# Reading a minibinder interface on a fungal ricin B lectin domain

A phenylalanine sits among glycines, prolines and histidines in the loops of a ricin B lectin domain-containing protein from Rhizoctonia solani. This protein is the target, and a 67-residue minibinder faces those loops with two helices.

Target sequence: MPVPLSPGLYKISTETPNGKLYVGVRPGSSPNVAGGFPVIVGPDSSSSLIELCPLEGLKYELRLFHHGGQSLGYKINQFEQGKEVVAMPNREAAEWVITDGRNPEKHRIRTIQSNLFWTTKGSASDGAPVALSPSESEGGETTDWEIEFQRSE

Starting binder: MTEAEAYLIAFEASVEDVEKRIKKGKNVDEQKAYLKIMFDDFKSKYGDKYPEEYEKMKKLYEKVKNR

Backbone model:
């Protein structure tokens, strides 16, 4: 039975063949013309501290601690080829469901209604976007994420 | 909307968050450090080309930079 994550500041990462990649919004990134700042994976040094704000039923708002007033949501990418996670004003951001992953001590992060999961392509590298896909329809992509407690706010 | 306008919207949200944290008596040193990074980055990228947005950025930043 999954245990709800406590409120606090976390780093979110995924394993790749070349090591862990961490979710973040880089200082100095430019917002997309469709709105929102890109959310990418990269080295730990460029990771964002993410404030987990629990809601009911294993749902969470994921707020950016250093980019205050912004939280994680999603939009169609600038090439209209699927949806990607982005940082956006809190009132526009998504609520996320976090459940157990395929591997021990890992998690899956998904939308509430459409069951789209956070994913990276199997060849993901520094700067790659965090995308959303139906897990069962796209083999070879990772949907497992570590959600590592760092400290209390 | 332009990149400068999108950046300004994000910056405004961050300034408002700092103001809320200050009212609650919370430490804002880390958030203010990131605001300075954003402000300097905006100035470098857009300050000459988007003077109206830059003036708004300056007014927003003044609300919190010495608090």
């Amino acid at each position: 039975m999954p245990v709800p994550l406590s409120p606090g500041l976390y780093k979110i990462s995924t394993e790749t063949p070349n090591g862990k990649l961490y979710v973040g919004v880089r200082p100095g990134s430019s917002p997309n013309v469709a709105g929102g700042f890109p959310v990418i994976v990269g080295p730990d040094s460029s990771s964002s501290l993410i404030e987990l704000c629990p809601l009911e039923g294993l749902k969470y708002e994921l707020r950016l601690f250093h980019h205050g007033g912004q939280s994680l949501g999603y939009k169609i990418n600038q090439f209209e080829q699927g949806k990607e996670v982005v940082a956006m004003p809190n009132r526009e951001a998504a609520e996320w469901v976090i459940t157990d992953g395929r591997n021990p001590e890992k998690h899956r992060i998904r939308t509430i209604q459409s069951n789209l999961f956070w994913t990276t392509k199997g060849s993901a590298s520094d700067g790659a976007p965090v995308a959303l896909s139906p897990s069962e329809s796209e083999g070879g992509e990772t949907t497992d994420w570590e959600i590592e407690f760092q400290r209390s706010e | 909307m332009t990149e400068a306008e999108a950046y300004l919207i994000a910056f405004e949200a961050s300034v408002e968050d700092v103001e809320k944290r200050i009212k609650k008596g919370k430490n804002v040193d880390e958030q203010k450090a990131y605001l300075k990074i954003m402000f300097d980055d905006f100035k470098s990228k857009y300050g000459d080309k988007y003077p109206e947005e830059y003036e708004k950025m300056k007014k927003l930043y003044e609300k919190v930079k010495n608090r």

All structures here, and all verdicts on whether binding rises, falls or holds, are computed rather than measured. Each mutant is built on and compared with the running best, initially the starting binder. Residues belong to the binder unless marked as the target's.

## 1. Q31M

Claim: the Q31M mutant and the running best bind about equally. True or false?

Prediction: False; the mutant binds worse. Q31, on helix 2, hydrogen-bonds to the backbone of target F65. Methionine rests against that residue but has no amide to offer, so the missing bond is the likely cost. Q31 stays.

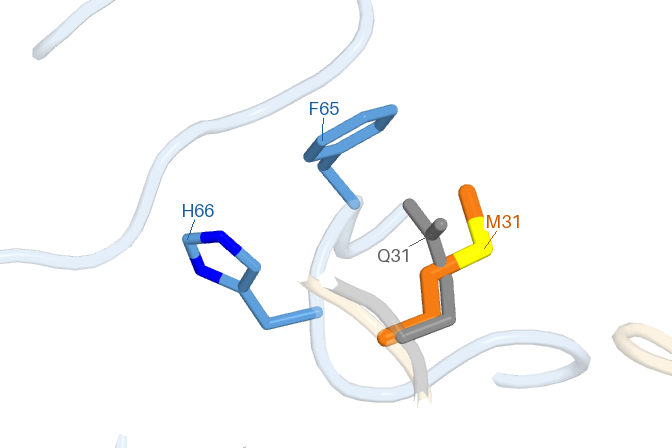
Q31M near target F65 and H66, with the old side chain gray, the new one orange and target residues blue. Dashes in these pictures mark polar contacts in a single prediction; some don't hold up in repeat predictions, and the text doesn't count them.

## 2. A6E+D17N+K45E

Quick check on A6E+D17N+K45E: gain, loss, or wash?

Prediction: A large loss. On helix 1, E6 adds contacts with target G35 and G36, while N17 stays against target G68 and G69. On helix 2, reversing the charge of K45 removes hydrogen bonds to target S30 and the G28 backbone. That may outweigh the additions, though no mutation is isolated. None is kept.

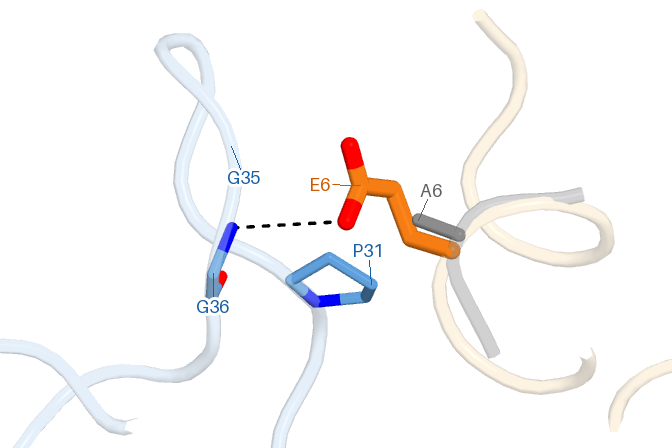
A6E beside target P31, G35 and G36.

## 3. E30R

Weaker or stronger: the binder with E30R?

Prediction: Weaker. E30, on helix 2, forms a salt bridge with target R151 and a hydrogen bond with target H66. Arginine still touches the histidine but loses both bonds, and S14 and Y46 each lose a hydrogen bond too. A negative charge seems better suited here, and E30 stays.

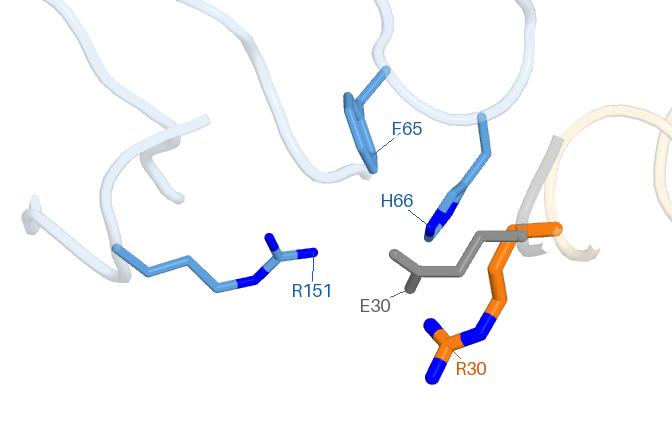
E30R with target F65, H66 and R151.

## 4. E3V+Y7V+Q31M

Would E3V+Y7V+Q31M help or hurt the interaction?

Prediction: Hurt, badly. On helix 1, V3 settles against target P31, and V7 meets target P31 and F37 with much less bulk than tyrosine. M31 again gives up its bond to the target backbone. Q31M is already unfavorable alone, so the valines' share is uncertain. All three are dropped.

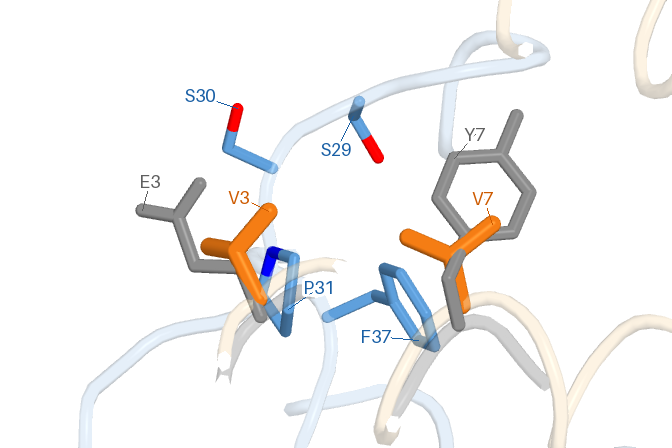
Y7V and E3V near target S29, S30, P31 and F37.

## 5. E3M+A6P+E30Q

What is your best estimate: does E3M+A6P+E30Q strengthen, weaken or preserve binding?

Prediction: Weakens, by this estimate. M3 makes no lasting contact. P6 reaches target V33 as well as P31, though proline can strain a helix. Neutral Q30 loses the salt bridge to target R151 and the hydrogen bond to target H66, a plausible contributor. The running best is unchanged.

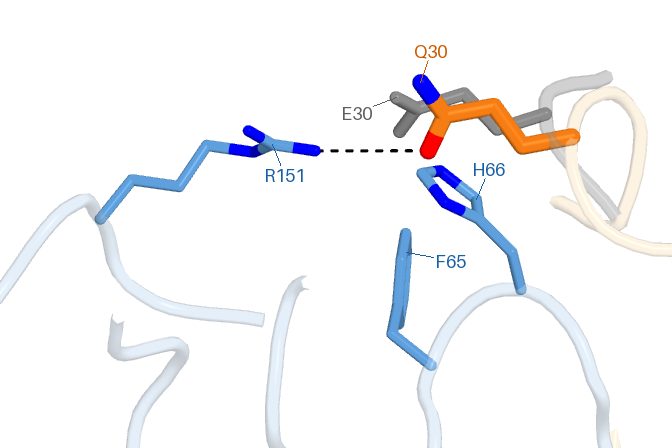
E30Q beside target F65, H66 and R151.

## 6. A6V+D17Y+D41A

Claim: A6V+D17Y+D41A leaves binding about the same. True or false?

Prediction: False; the mutant binds better. V6 touches target P89 in addition to P31. Y17 lies on target G68 and G69, and A41, on helix 2, lies on target G28, as the aspartates do before mutation. Glycines leave backbone exposed, which may suit a ring or methyl group better than a carboxylate. The credit cannot be divided, and S14 loses its bonds to target G68. All three mutations enter the running best.

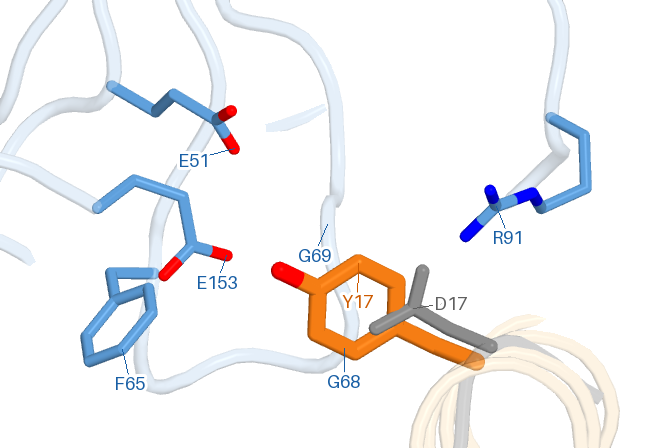
D17Y among target residues including F65, G68 and G69.

## 7. K26F+M38R

Quick check on K26F+M38R: gain, loss, or wash?

Prediction: Gain. In the binder's loop, F26 gives up lysine's salt bridge to target E153. On helix 2, where M38 has no stable partner, arginine lies against target F37 and H67 and hydrogen-bonds to target Q70. Its reach and polar tip probably more than repay the lost bridge. Both mutations are carried forward.

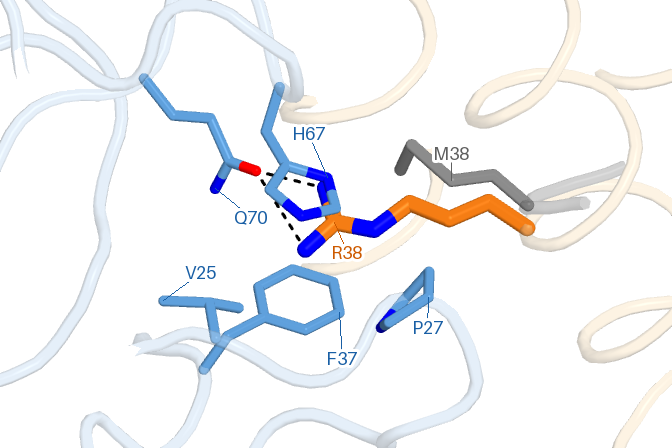
M38R with target P27, F37, H67 and Q70.

## 8. M1F+A13T+E30T

Weaker or stronger: the binder with M1F+A13T+E30T?

Prediction: Weaker. Terminal F1 only grazes target V33, and T13, on helix 1, keeps alanine's contact with target G69. Short, neutral T30 loses the bonds to target R151 and H66, again suggesting that glutamate matters there. The set is discarded.

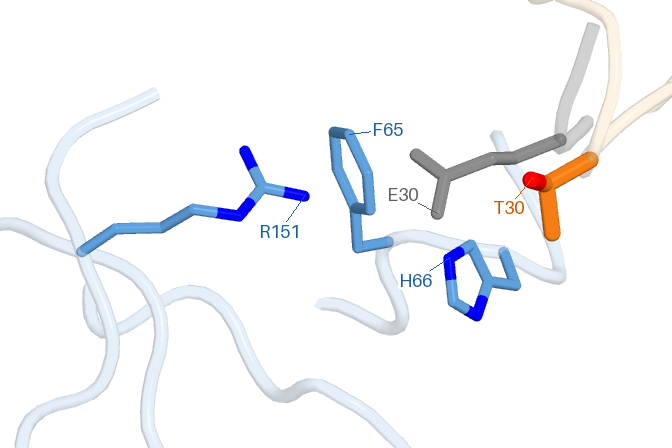
E30T near target F65, H66 and R151.

## 9. E16N

Would E16N help or hurt the interaction?

Prediction: Neither, really. Position 16 is on helix 1, but neither glutamate nor asparagine engages the target consistently, which probably explains why removing the charge matters so little. The running best keeps E16.

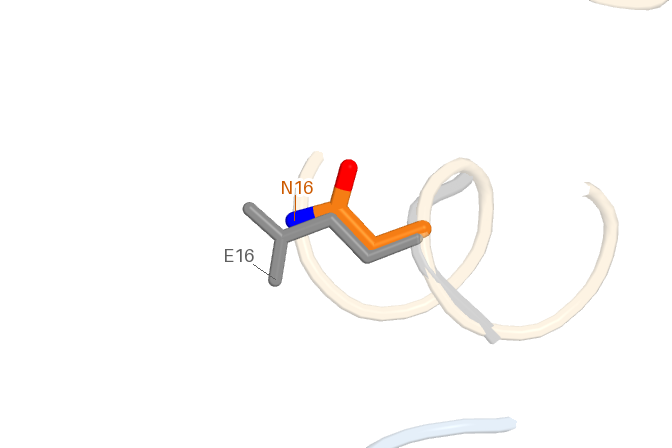
E16N, with no target residue near enough to draw.

## 10. Y7H

By your best estimate, does Y7H strengthen, weaken or preserve binding?

Prediction: Weakens it greatly. Y7 rests on target P31 and F37, a nonpolar pair that may be poorly served by the smaller, more polar histidine. The mutant cannot be placed reliably on the target, so its contacts are unknown. It is not kept.

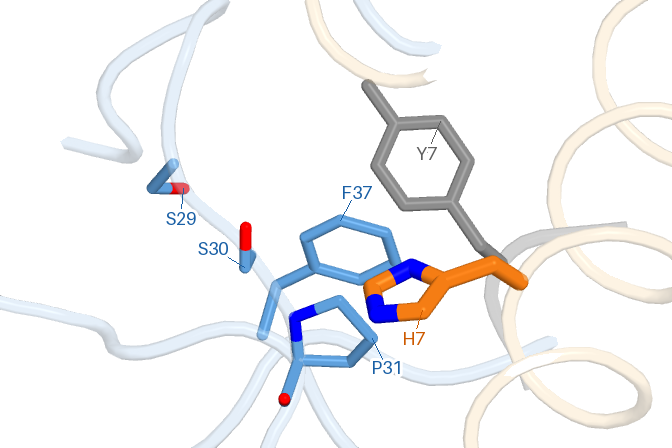
Y7H laid onto the earlier design's pose, near target S29, S30, P31 and F37.

## 11. E3S+A41S+K45L

Claim: E3S+A41S+K45L and the running best bind about equally. True or false?

Prediction: True, about equally. Position 3 remains peripheral. L45 cannot make lysine's hydrogen bond to target S30, and Y46 loses its own, but S41 gains one to the backbone of target G28. These changes may offset each other. The running best stands.

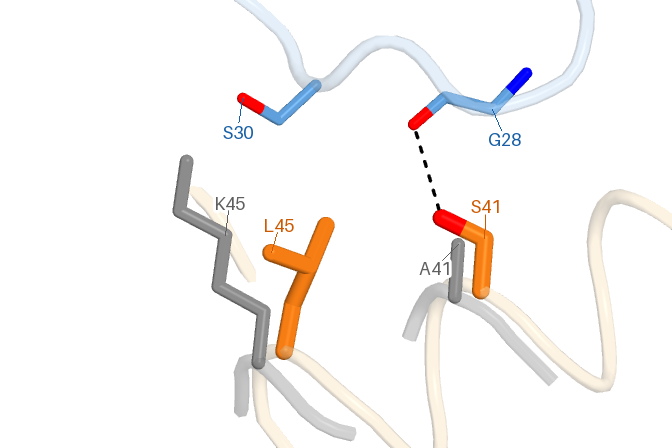
A41S and K45L beside target G28 and S30.

## 12. Y7L+Q31A+R38I

Quick check on Y7L+Q31A+R38I: gain, loss, or wash?

Prediction: A large loss. The mutations remove the ring on target P31 and F37, the amide bonded to target F65 and the arginine reaching target Q70. No dependable bound arrangement emerges, so new contacts cannot show which matters most. None is adopted.

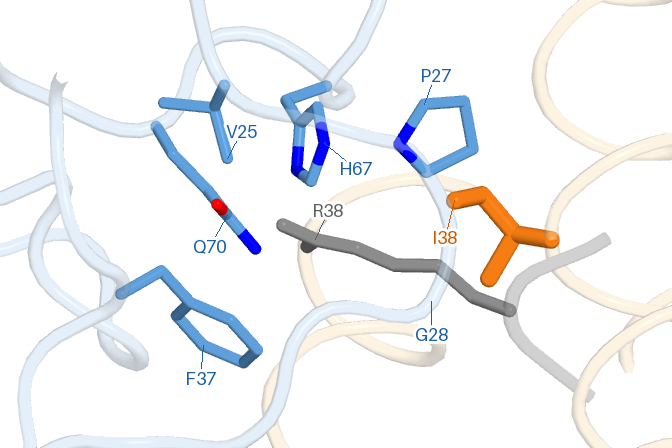
R38I with target P27, F37, H67 and Q70.

## 13. R38H+A41P

Weaker or stronger: the binder with R38H+A41P?

Prediction: Weaker. H38 trades arginine's contacts with target F37 and Q70 for target P27 and a bond to the target H66 backbone. P41 still touches target G28 but lacks the backbone NH that helps hold a helix together. Either shorter reach or helix strain could be responsible. Both mutations are dropped.

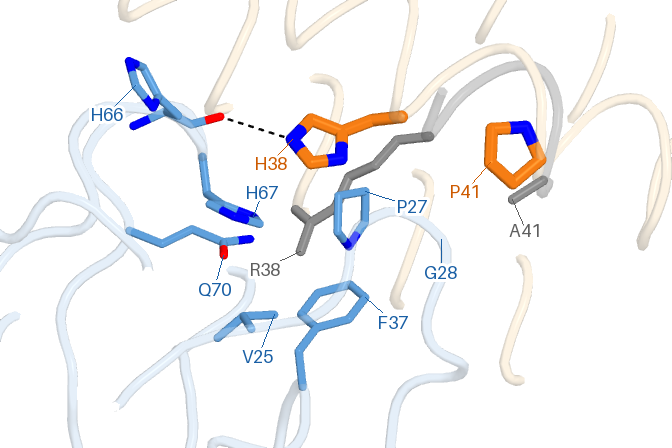
R38H and A41P among target P27, G28, F37, H66, H67 and Q70.

## 14. Y17W

Would Y17W help or hurt the interaction?

Prediction: Neither, really. Tyrosine covers target G68 in the running best, and tryptophan extends to target G69. Meanwhile A13 loses its contact there, and S14 loses a backbone bond to target G68. Either flat ring seems acceptable, with no net reward for size. Y17 stays.

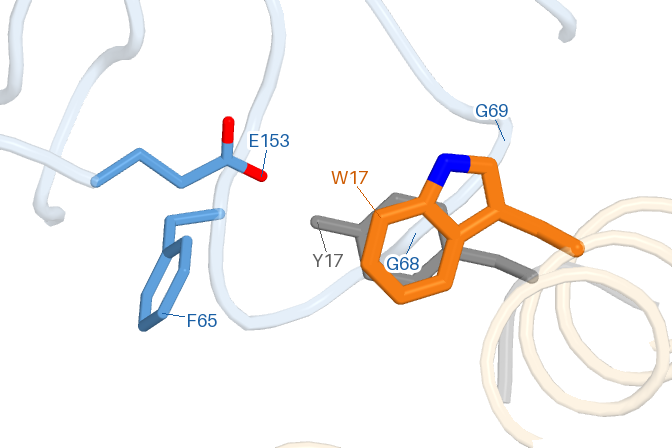
Y17W near target F65, G68, G69 and E153.

## 15. Q31Y+Y34Q

What is your best estimate: does Q31Y+Y34Q strengthen, weaken or preserve binding?

Prediction: Weakens it sharply, by this estimate. Y31 bonds to target E153 instead of the target F65 backbone. Y34, on helix 2, spans target P27, H66 and H67, whereas glutamine keeps only H66. Ring and amide apparently cannot swap places, and the running best is retained.

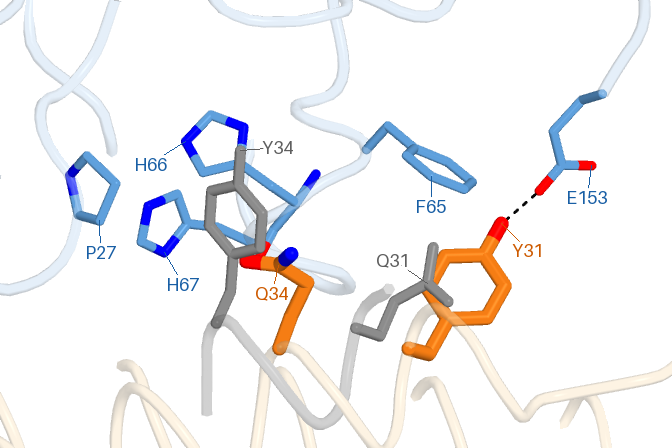
Q31Y and Y34Q with target P27, F65, H66, H67 and E153.

## 16. Y7I

Claim: the Y7I mutant and the running best bind about equally. True or false?

Prediction: False; the mutant binds better. Isoleucine meets the same target residues as tyrosine, P31 and F37. Around it, V6 gains contact with target F37, and R38 shifts from that ring to target P27. A compact hydrophobic side chain may let the helices settle more snugly. Y7I joins the running best.

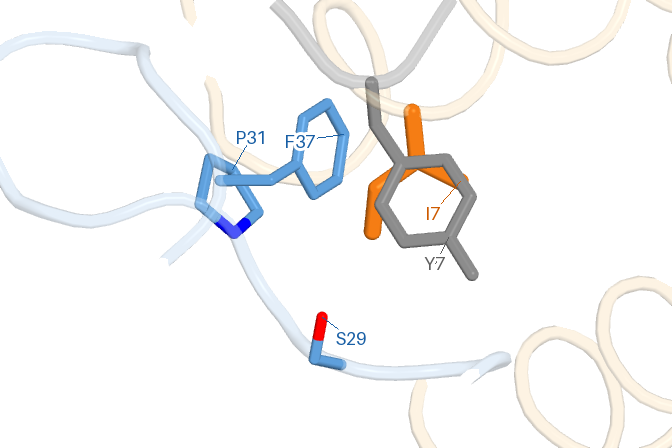
Y7I beside target S29, P31 and F37.

## 17. V6I+I7V+Y17K

Quick check on V6I+I7V+Y17K: gain, loss, or wash?

Prediction: A large loss. Two mutations reshape the surface facing target P31 and F37, and the third replaces the ring over target G68 with a flexible, charged chain. The mutant's placement is too uncertain for contacts to explain the result. It is set aside.

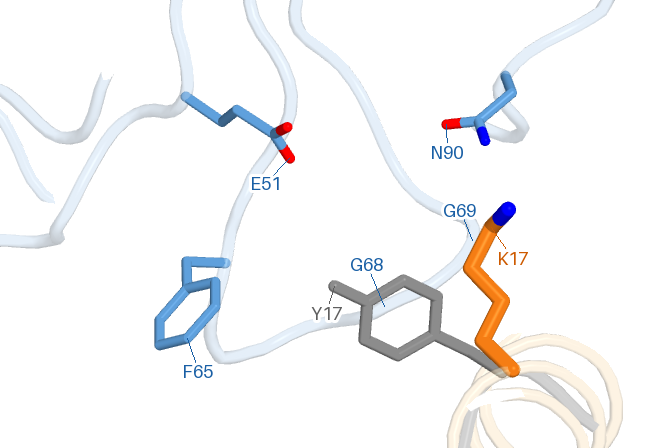
Y17K laid onto the earlier design's pose, near target E51, F65, G68, G69 and N90.

## 18. R38M

Weaker or stronger: the binder with R38M?

Prediction: Weaker. R38 lies against target P27 and H67, while the restored methionine merely brushes target G28. S14 also loses its hydrogen bonds to target G68. This lone reversion supports a contribution from arginine in mutant 7, and R38 stays.

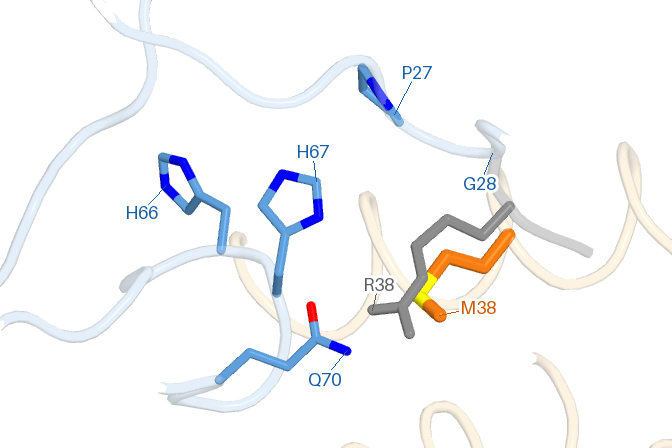
R38M with target P27, G28, H66, H67 and Q70.

## 19. I7L

Would I7L help or hurt the interaction?

Prediction: Hurt, badly. Leucine still touches target P31 and F37, but A41 loses contact with target G28 and K45 loses its bond to target S30. The two side chains are isomers, so the shifted branch may alter how the binder sits, though the contacts only partly explain so large a drop. I7 stays.

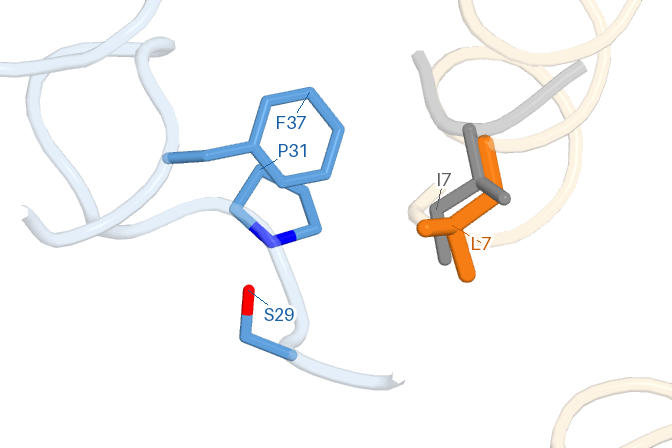
I7L near target S29, P31 and F37.

## What this target wants from a binder

The overall best is mutant 16, which carries A6V+Y7I+D17Y+K26F+M38R+D41A. It is predicted to bind far better than the starting binder, and its interface is modelled with confidence.

Final binder: MTEAEVILIAFEASVEYVEKRIKKGFNVDEQKAYLKIRFDAFKSKYGDKYPEEYEKMKKLYEKVKNR

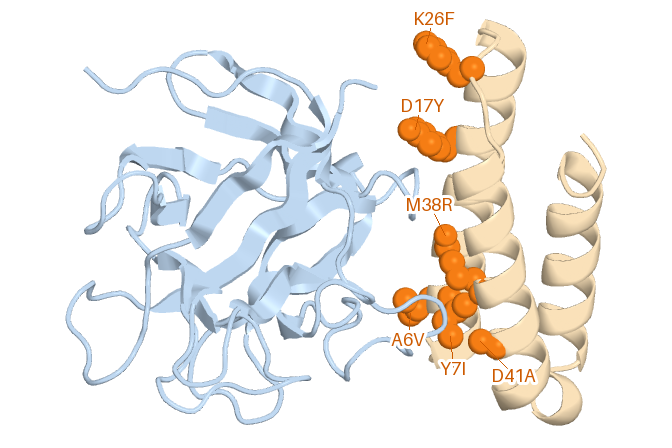
The final complex, with the target pale blue, the binder pale orange and side chains that differ from the start as orange spheres.

On helix 1, the predictions favor compact hydrophobic residues at the target's P31 and F37 patch, supplied by V6, I7 and A10. Shape appears critical at position 7: isoleucine outperforms tyrosine, histidine and leucine fare very poorly, and valine appears only in unfavorable combinations. Over target G68, where S14 bonds to the backbone, position 17 accepts tyrosine or tryptophan.

On helix 2, they favor glutamate at 30 for target R151, glutamine at 31 for the target F65 backbone, and tyrosine at 34 with arginine at 38 against target P27 and H67. A small, uncharged residue at 41 appears to suit target G28. The bonds from K45 and Y46 to target S30 seem negotiable when another bond forms nearby.

The predictions argue against removing the acid at 30, the amide at 31 or the arginine at 38 and, less certainly, against prolines within the helices. Even a swap that preserves size and contact partners can carry a large predicted cost.